# Side-chain swaps in a minibinder against a DUF7673 protein

The target is a DUF7673 domain-containing protein from Gammaproteobacteria, and the binder is a helical minibinder of 94 residues.

Target sequence, possibly one domain of the full protein: MKNYQYEDINLAEMFKKPVPPTDKEIAALRQLIVIAKSDTSQSSKVADFLLSWWNAEECGGFDMRNIWGVDRRIADDMVTVFGLVRRVHLDPLDIDPTFNADFKEIIRYWRPNLRPNR

Starting binder: SQEKVLDFARDQYERLKALSPEERDRAQDELAEAFLEQYKSGGAAGAPTPSNPFAGFSLEELEELILYFYHIMPDLHLKIIRAIRAYKREAALQ

The two are predicted to dock like this:
Amino acid sequence: MKNYQYEDINLAEMFKKPVPPTDKEIAALRQLIVIAKSDTSQSSKVADFLLSWWNAEECGGFDMRNIWGVDRRIADDMVTVFGLVRRVHLDPLDIDPTFNADFKEIIRYWRPNLRPNR
Amino acid sequence: SQEKVLDFARDQYERLKALSPEERDRAQDELAEAFLEQYKSGGAAGAPTPSNPFAGFSLEELEELILYFYHIMPDLHLKIIRAIRAYKREAALQ
């Protein structure tokens, strides 16, 4: 049995861009952004989730069990957004440039030890 | 062209596959840095060199490489994505 197991990947499939973010996925993301701008314990967990995507190296990761500590609707939005991240390989800025201001606000509030202007 | 992009990616895959894990990781870091430099140039024309293997690739061809690397060299794909996103975040903060 020899090298007949080639990559049989269709060229068009290799260069096929992923399906763009859907309205449902963007709505879930916007809801999480709104919640992360609040000052509650659940808002802190949502901020951790969003910032782990934005810049885990500077902002830290997300403790997966914290999904048990938010309202079910929020957890469902997290699952929706995680599916989006898996699929599109885009940052929030690539999805909607206006999110840059939102994420700067989230970082300013929840990560005060970072140096925002350097 | 797609043929140029495909041939390049195959050559890199075969070269990197032959390296030890540590050597491969360093080579991928170097490739990601070179990719970013060509990306920052806006796809400047030129001929490939050992220190600039992406010279002459247009922005469109670089985007095709990103998609192809995802399928055959996901570690390199991630290094490139991280480099580009860090560059874009720095630009957005200025």
């Amino acid at each position: 049995m020899k090298n007949y197991q080639y990559e049989d990947i269709n060229l068009a499939e290799m260069f096929k861009k992923p399906v763009p973010p859907t309205d449902k996925e963007i709505a879930a993301l916007r809801q999480l952004i709104v919640i992360a701008k609040s000052d509650t314990s659940q808002s802190s967990k949502v901020a951790d989730f969003l910032l782990s995507w934005w810049n885990a190296e500077e902002c830290g990761g997300f403790d997966m069990r914290n999904i048990w500590g938010v309202d079910r609707r929020i957890a469902d939005d997290m699952v929706t957004v995680f599916g989006l991240v898996r699929r599109v390989h885009l940052d929030p800025l690539d999805i909607d440039p206006t999110f840059n201001a939102d994420f700067k606000e989230i970082i300013r509030y929840w990560r005060p030890n970072l140096r925002p202007n350097r | 062209s797609q043929e140029k992009v495909l041939d390049f990616a195959r050559d890199q895959y075969e070269r990197l596959k032959a390296l030890s894990p540590e050597e491969r990781d360093r080579a991928q870091d170097e490739l990601a840095e070179a990719f970013l430099e060509q990306y920052k140039s806006g796809g400047a024309a030129g001929a490939p060199t050992p220190s600039n293997p992406f010279a002459g690739f247009s922005l469109e061809e670089l985007e095709e490489l990103i998609l192809y690397f995802y399928h055959i060299m996901p570690d390199l794909h991630l290094k490139i994505i991280r480099a580009i996103r860090a560059y874009k975040r720095e630009a957005a903060l200025q």

The site has two parts. The target's N-terminal stretch offers nonpolar and aromatic side chains, including M1, Y4, Y6, I9, L11, M14 and F15. A more polar group later in the chain includes W54, N55, H89, D91, L93, D94, N100 and K104. All structures and outcomes here are predicted, and none rests on measurement.

1. The first mutant swaps L to P at position 6, in the binder's first helix, and predicted affinity decreases. Neither version is placed reliably on the target, so contacts cannot explain the result. Proline lacks the backbone NH that a helix uses for hydrogen bonding, so it may disturb this one. The starting design stays.

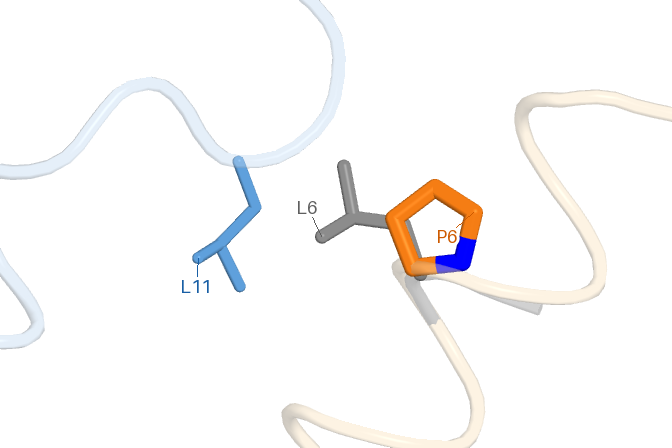
L to P at position 6 is shown near target L11, with the old binder laid onto the new pose, the old side chain gray, the new one orange and the target residue blue. Throughout, dashed lines are the polar contacts of just the one model drawn; the discussion ignores those that don't recur across predictions.

2. Two swaps come together, R to F at position 10 and R to G at position 85, and the modelled interaction gets much stronger. The binder now takes a defined position on the target. Its F10, in helix 1, nestles among target Y4, Y6, I9, L11 and M14, while its G85, in helix 4, only grazes target D91. An aromatic ring plausibly suits that nonpolar cluster better than a charged arginine, though the gain cannot be assigned to either swap alone. Both are carried forward.

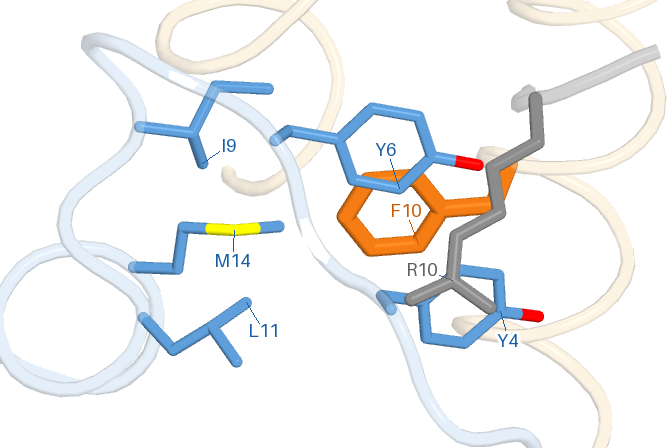
R to F at position 10 is shown with target Y4, Y6, I9, L11 and M14.

3. With H to Y at position 77 and E to M at position 90, both in helix 4, predicted affinity decreases sharply. Before the swaps, binder H77 lies against target H89 and hydrogen-bonds to it, and binder E90 just reaches target N117. Afterwards the binder has no dependable placement. Disrupting the histidine pair seems the likelier cause, but the swaps are not tested separately. Both are dropped.

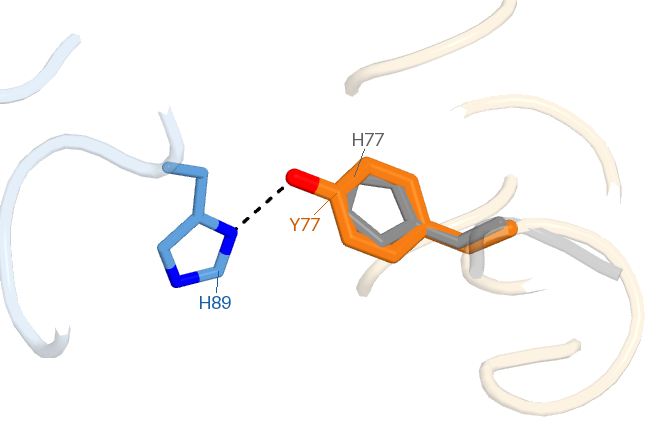
H to Y at position 77 is shown beside target H89.

4. Swapping Y to F at position 70 and A to L at position 92 makes the modelled interaction weaker. Either ring at position 70, in helix 3, rests on target H89. In helix 4, A92 skims target N100 and K104, whereas leucine sits against target L93 and N100. The missing hydroxyl or the added bulk could be responsible, and the contacts do not say which. Neither swap is kept.

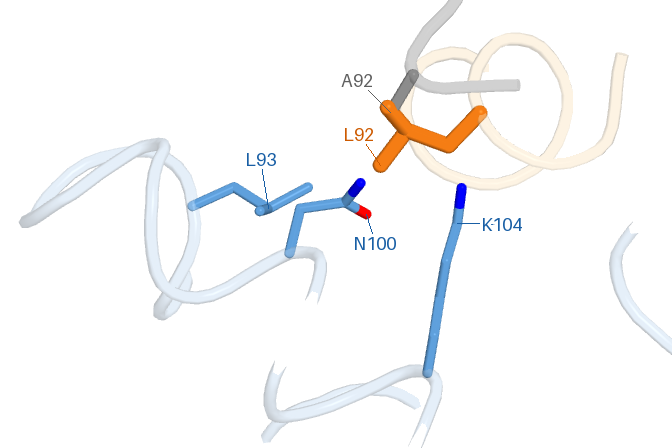
A to L at position 92 is shown with target L93, N100 and K104.

5. D to K at position 7 leaves predicted affinity about the same. The aspartate, in helix 1, touches target K2 and hydrogen-bonds to target Y4, while the lysine finds no lasting partner. Binder E3 also loses its hold on target M1, and binder F10 its contact with target Y4. These interactions at the target's N-terminal tip appear to contribute little on balance. D7 stays.

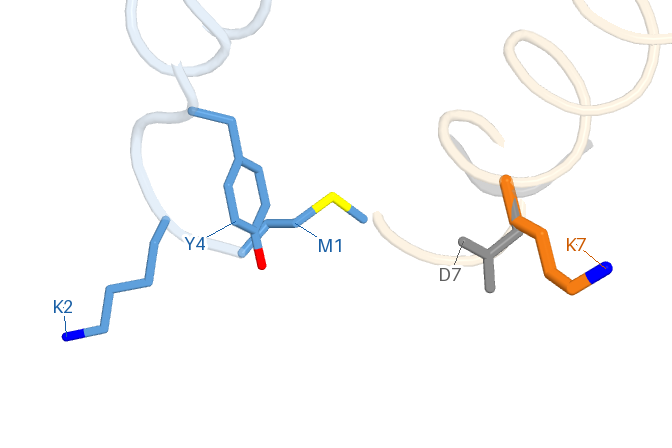
D to K at position 7 is shown with target M1, K2 and Y4.

6. This mutant combines Q to N at position 12 with L to M at position 19, and the modelled interaction is essentially unchanged. Position 12 is in helix 1 and position 19 in a loop. Neither engages the target consistently before or after, which probably explains why these conservative swaps are tolerated. They are not carried forward.

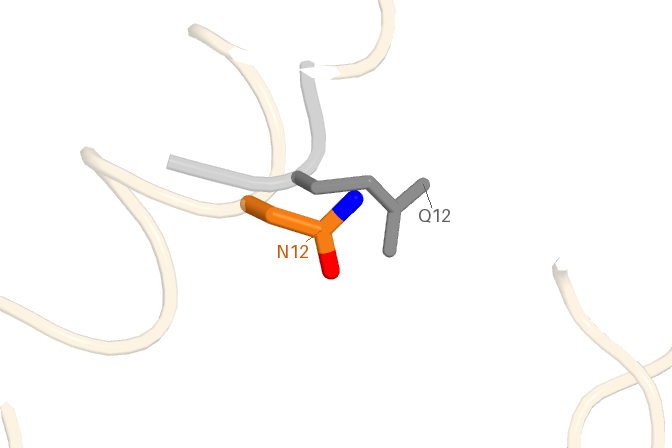
Q to N at position 12 is shown, with no target residue near enough to draw.

7. Next come F to R at position 10 and A to F at position 92, and predicted affinity decreases. Arginine keeps none of F10's contacts with the nonpolar cluster. The binder shifts: its E3 and L6 leave target M1, and its V5 and E64 meet target F15. Where alanine made only light contact, F92 lies against target W54, L93, N100, F103, K104 and I107. A loss despite all this new packing suggests that F10 matters, although the second swap clouds the comparison. The best design so far stands.

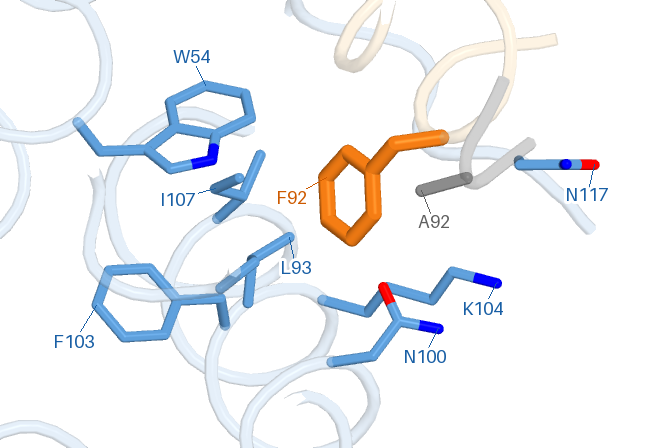
A to F at position 92 is shown with target W54, L93, N100, F103, K104 and I107, with the old binder laid onto the new pose.

8. When L to Y at position 6 is paired with H to L at position 77, the modelled interaction gets much weaker. Binder L6 normally sits against target M1 and F15, and binder H77 bonds to target H89, but this mutant no longer docks in a trustworthy way. Tyrosine may crowd the first spot, and a leucine side chain cannot hydrogen-bond at the second. Both mutants lacking H77 have fared badly, which implicates it without isolating it. The swaps are discarded.

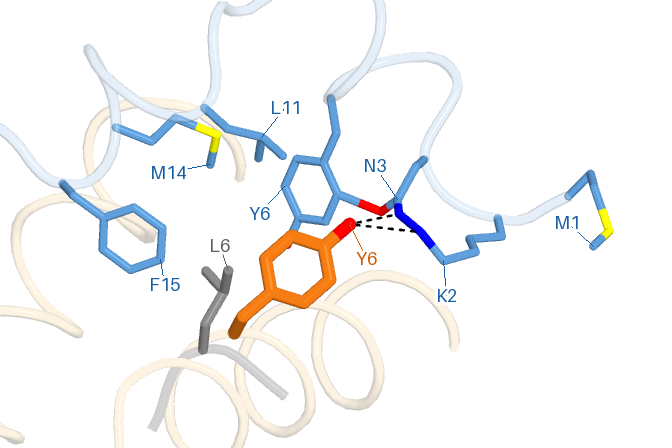
L to Y at position 6 is shown among target residues including M1, Y6, L11, M14 and F15.

9. After D to E at position 11 and A to Y at position 92, predicted affinity holds roughly level. Binder D11, in helix 1, forms a salt bridge with target K2 that the longer glutamate does not keep. The tyrosine leans on target N100, which alanine only brushes. Either both changes matter little or their effects cancel. Neither is adopted.

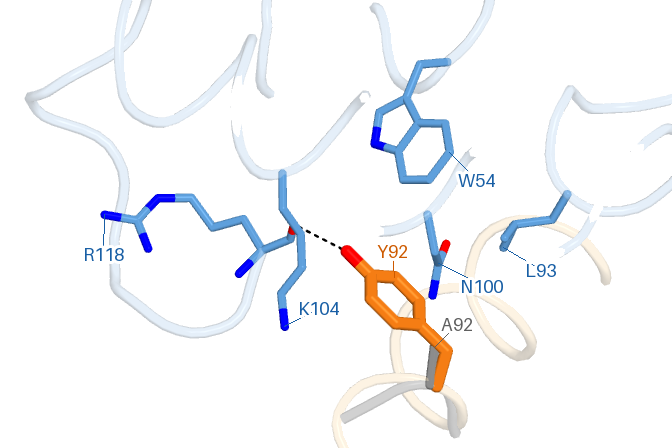
A to Y at position 92 is shown with target W54, L93, N100, K104 and R118.

10. A single swap, Y to V at position 68, greatly increases predicted affinity. From helix 3, both side chains press on target M14 and F15, so the contact changes lie elsewhere. Binder V5 and E64 now reach target F15. Meanwhile binder D7 loses its hydrogen bond to target Y4, and binder H71 and I72 part from target E13 and I9, respectively. The smaller valine probably lets helices 1 and 3 close around F15. This mutant becomes the best design so far.

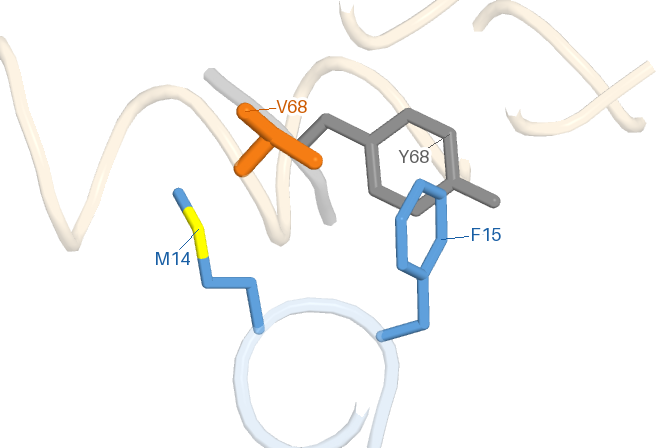
Y to V at position 68 is shown with target M14 and F15.

11. With R to S at position 89, the modelled interaction gets weaker. The arginine extends from helix 4, lies along target W54 and N55, and hydrogen-bonds to the W54 backbone. Serine makes only glancing contact with target W54 and L93, and is probably too short to replace either the bond or the packing. R89 is retained.

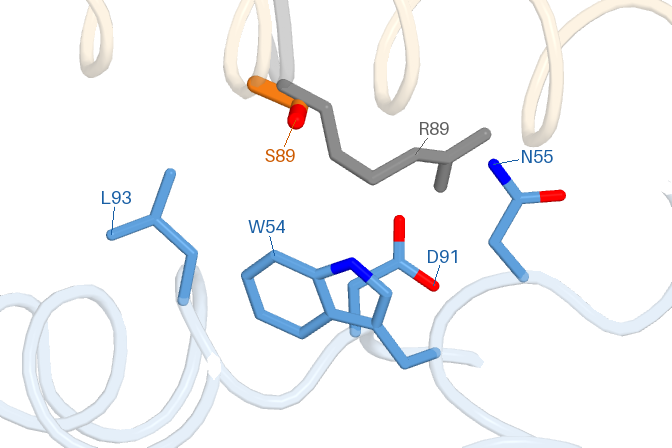
R to S at position 89 is shown with target W54, N55, D91 and L93.

12. The swap is I to L at position 81, in helix 4, and predicted affinity increases. Both isomers merely brush target H89 and D91, so the contacts do not explain the gain. Leucine generally favors helices more than the beta-branched isoleucine and may steady this one. L81 joins the best design so far.

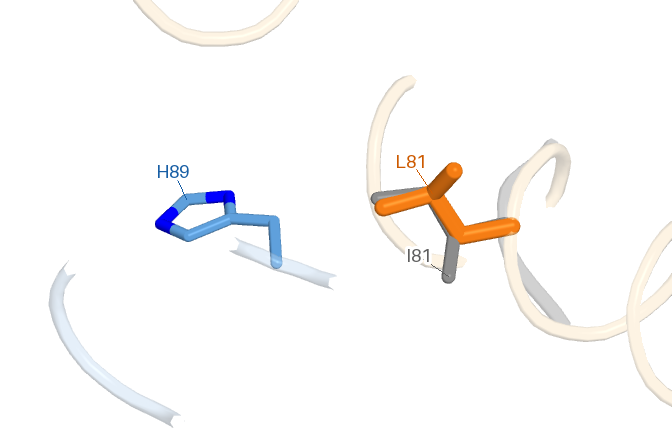
I to L at position 81 is shown near target H89.

13. E to M at position 14 makes no appreciable difference to the modelled interaction. Both side chains reach from helix 1 to rest on target Y4. That contact seems to work as well with a neutral flexible chain as with a charged one. The binder keeps E14.

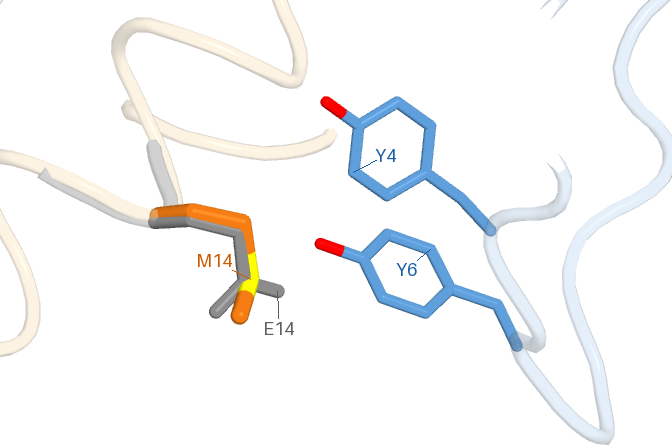
E to M at position 14 is shown with target Y4 and Y6.

14. Combining G to K at position 85 with A to H at position 92 decreases predicted affinity. Glycine hardly meets target D91, whereas lysine lies against it and forms a salt bridge with target D94. Histidine settles on target L93 and N100, replacing alanine's faint contact with those residues and K104. The new contacts may not repay the cost of fitting larger polar groups and stripping water from them, though either swap could be responsible. G85 and A92 remain.

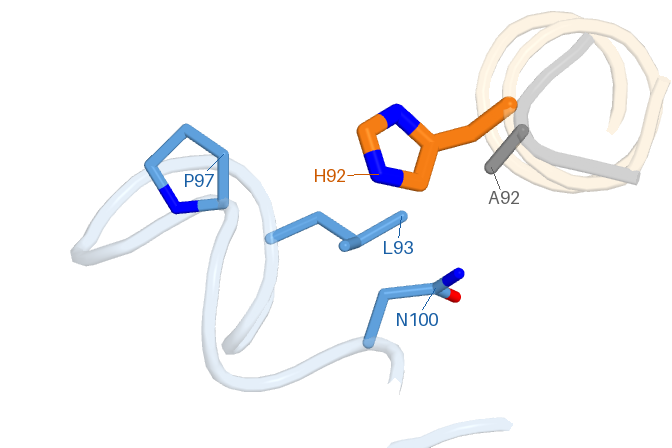
A to H at position 92 is shown with target L93, P97 and N100.

15. V to Y at position 68 restores the starting residue, now alongside L81, and the modelled interaction gets weaker. Like valine, tyrosine contacts target M14 and F15. Binder H71 returns to target E13, hydrogen-bonding to its backbone, and binder I72 returns to target I9. However, binder V5 and E64 come off target F15, and binder L93 comes off target K104. This supports the idea that enclosing F15 is worth more than the contacts tyrosine allows. Valine stays.

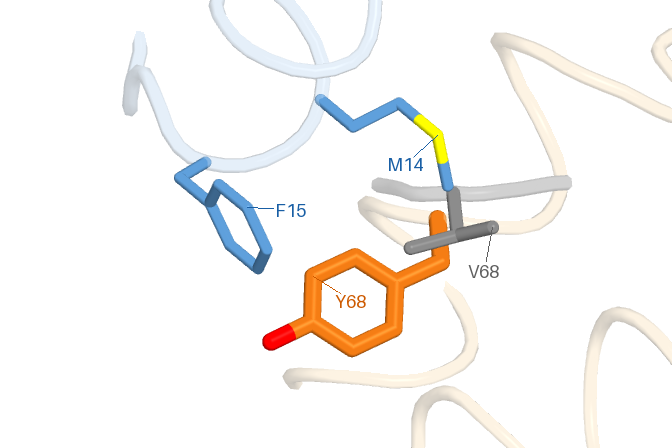
V to Y at position 68 is shown with target M14 and F15.

16. For D to M at position 11, predicted affinity is about unchanged. The aspartate has a salt bridge with target K2 and a hydrogen bond to target Y4, while methionine makes no persistent contact. Competition from water may leave those polar links with little net value. The swap is not kept.

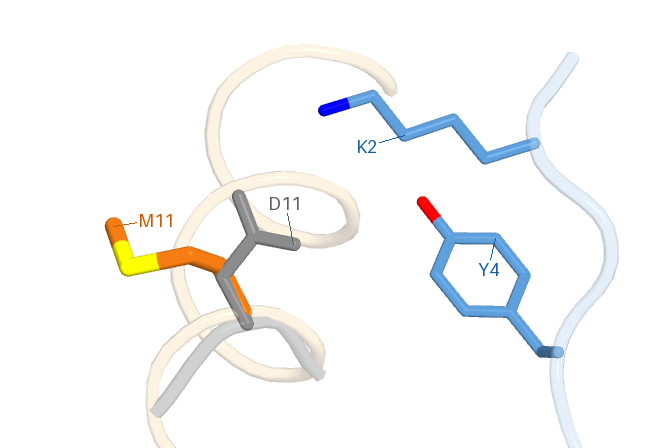
D to M at position 11 is shown with target K2 and Y4.

The best design overall is mutant 12, carrying R to F at position 10, Y to V at position 68, I to L at position 81 and R to G at position 85. Its predicted affinity is far higher than the starting design's, and its interface is modelled with confidence.

Final binder: SQEKVLDFAFDQYERLKALSPEERDRAQDELAEAFLEQYKSGGAAGAPTPSNPFAGFSLEELEELILVFYHIMPDLHLKILRAIGAYKREAALQ

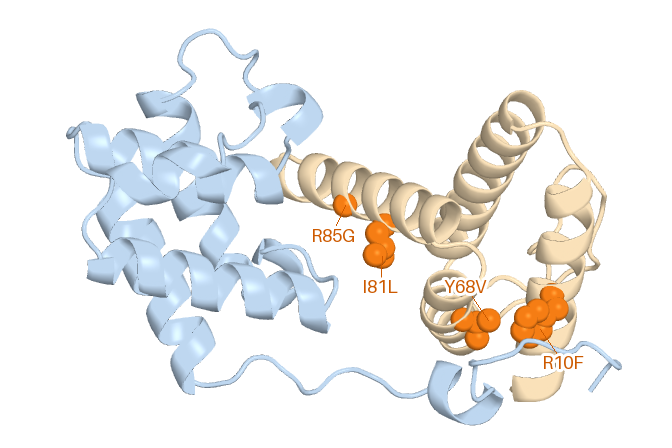
The whole final complex is shown with the target pale blue, the binder pale orange and the side chains that differ from the start as orange spheres.

Against this target, the predictions favor well-fitted nonpolar side chains on the N-terminal stretch. That means an aromatic F10 facing target Y4, Y6, L11 and M14, and a compact V68 on target M14 and F15, with binder V5, L6, E64 and L67 also gathered around F15. Along helix 4 they favor the long, hydrogen-bonding R89 at target W54, leucine over isoleucine at position 81, and H77 paired with target H89. Single swaps support the choices at binder positions 68, 81 and 89, while the case for F10 and H77 rests on double mutants.

The predictions disfavor proline at binder position 6, tyrosine at 68 and serine at 89. Less certainly, they argue against tyrosine at 6 and long basic residues at 10 and 85, and no mutant with a larger residue at 92 comes out ahead. Positions 7, 11 and 14 tolerate the swaps tried, so close packing on the target's nonpolar patch appears to matter more than salt bridges and hydrogen bonds at its edge.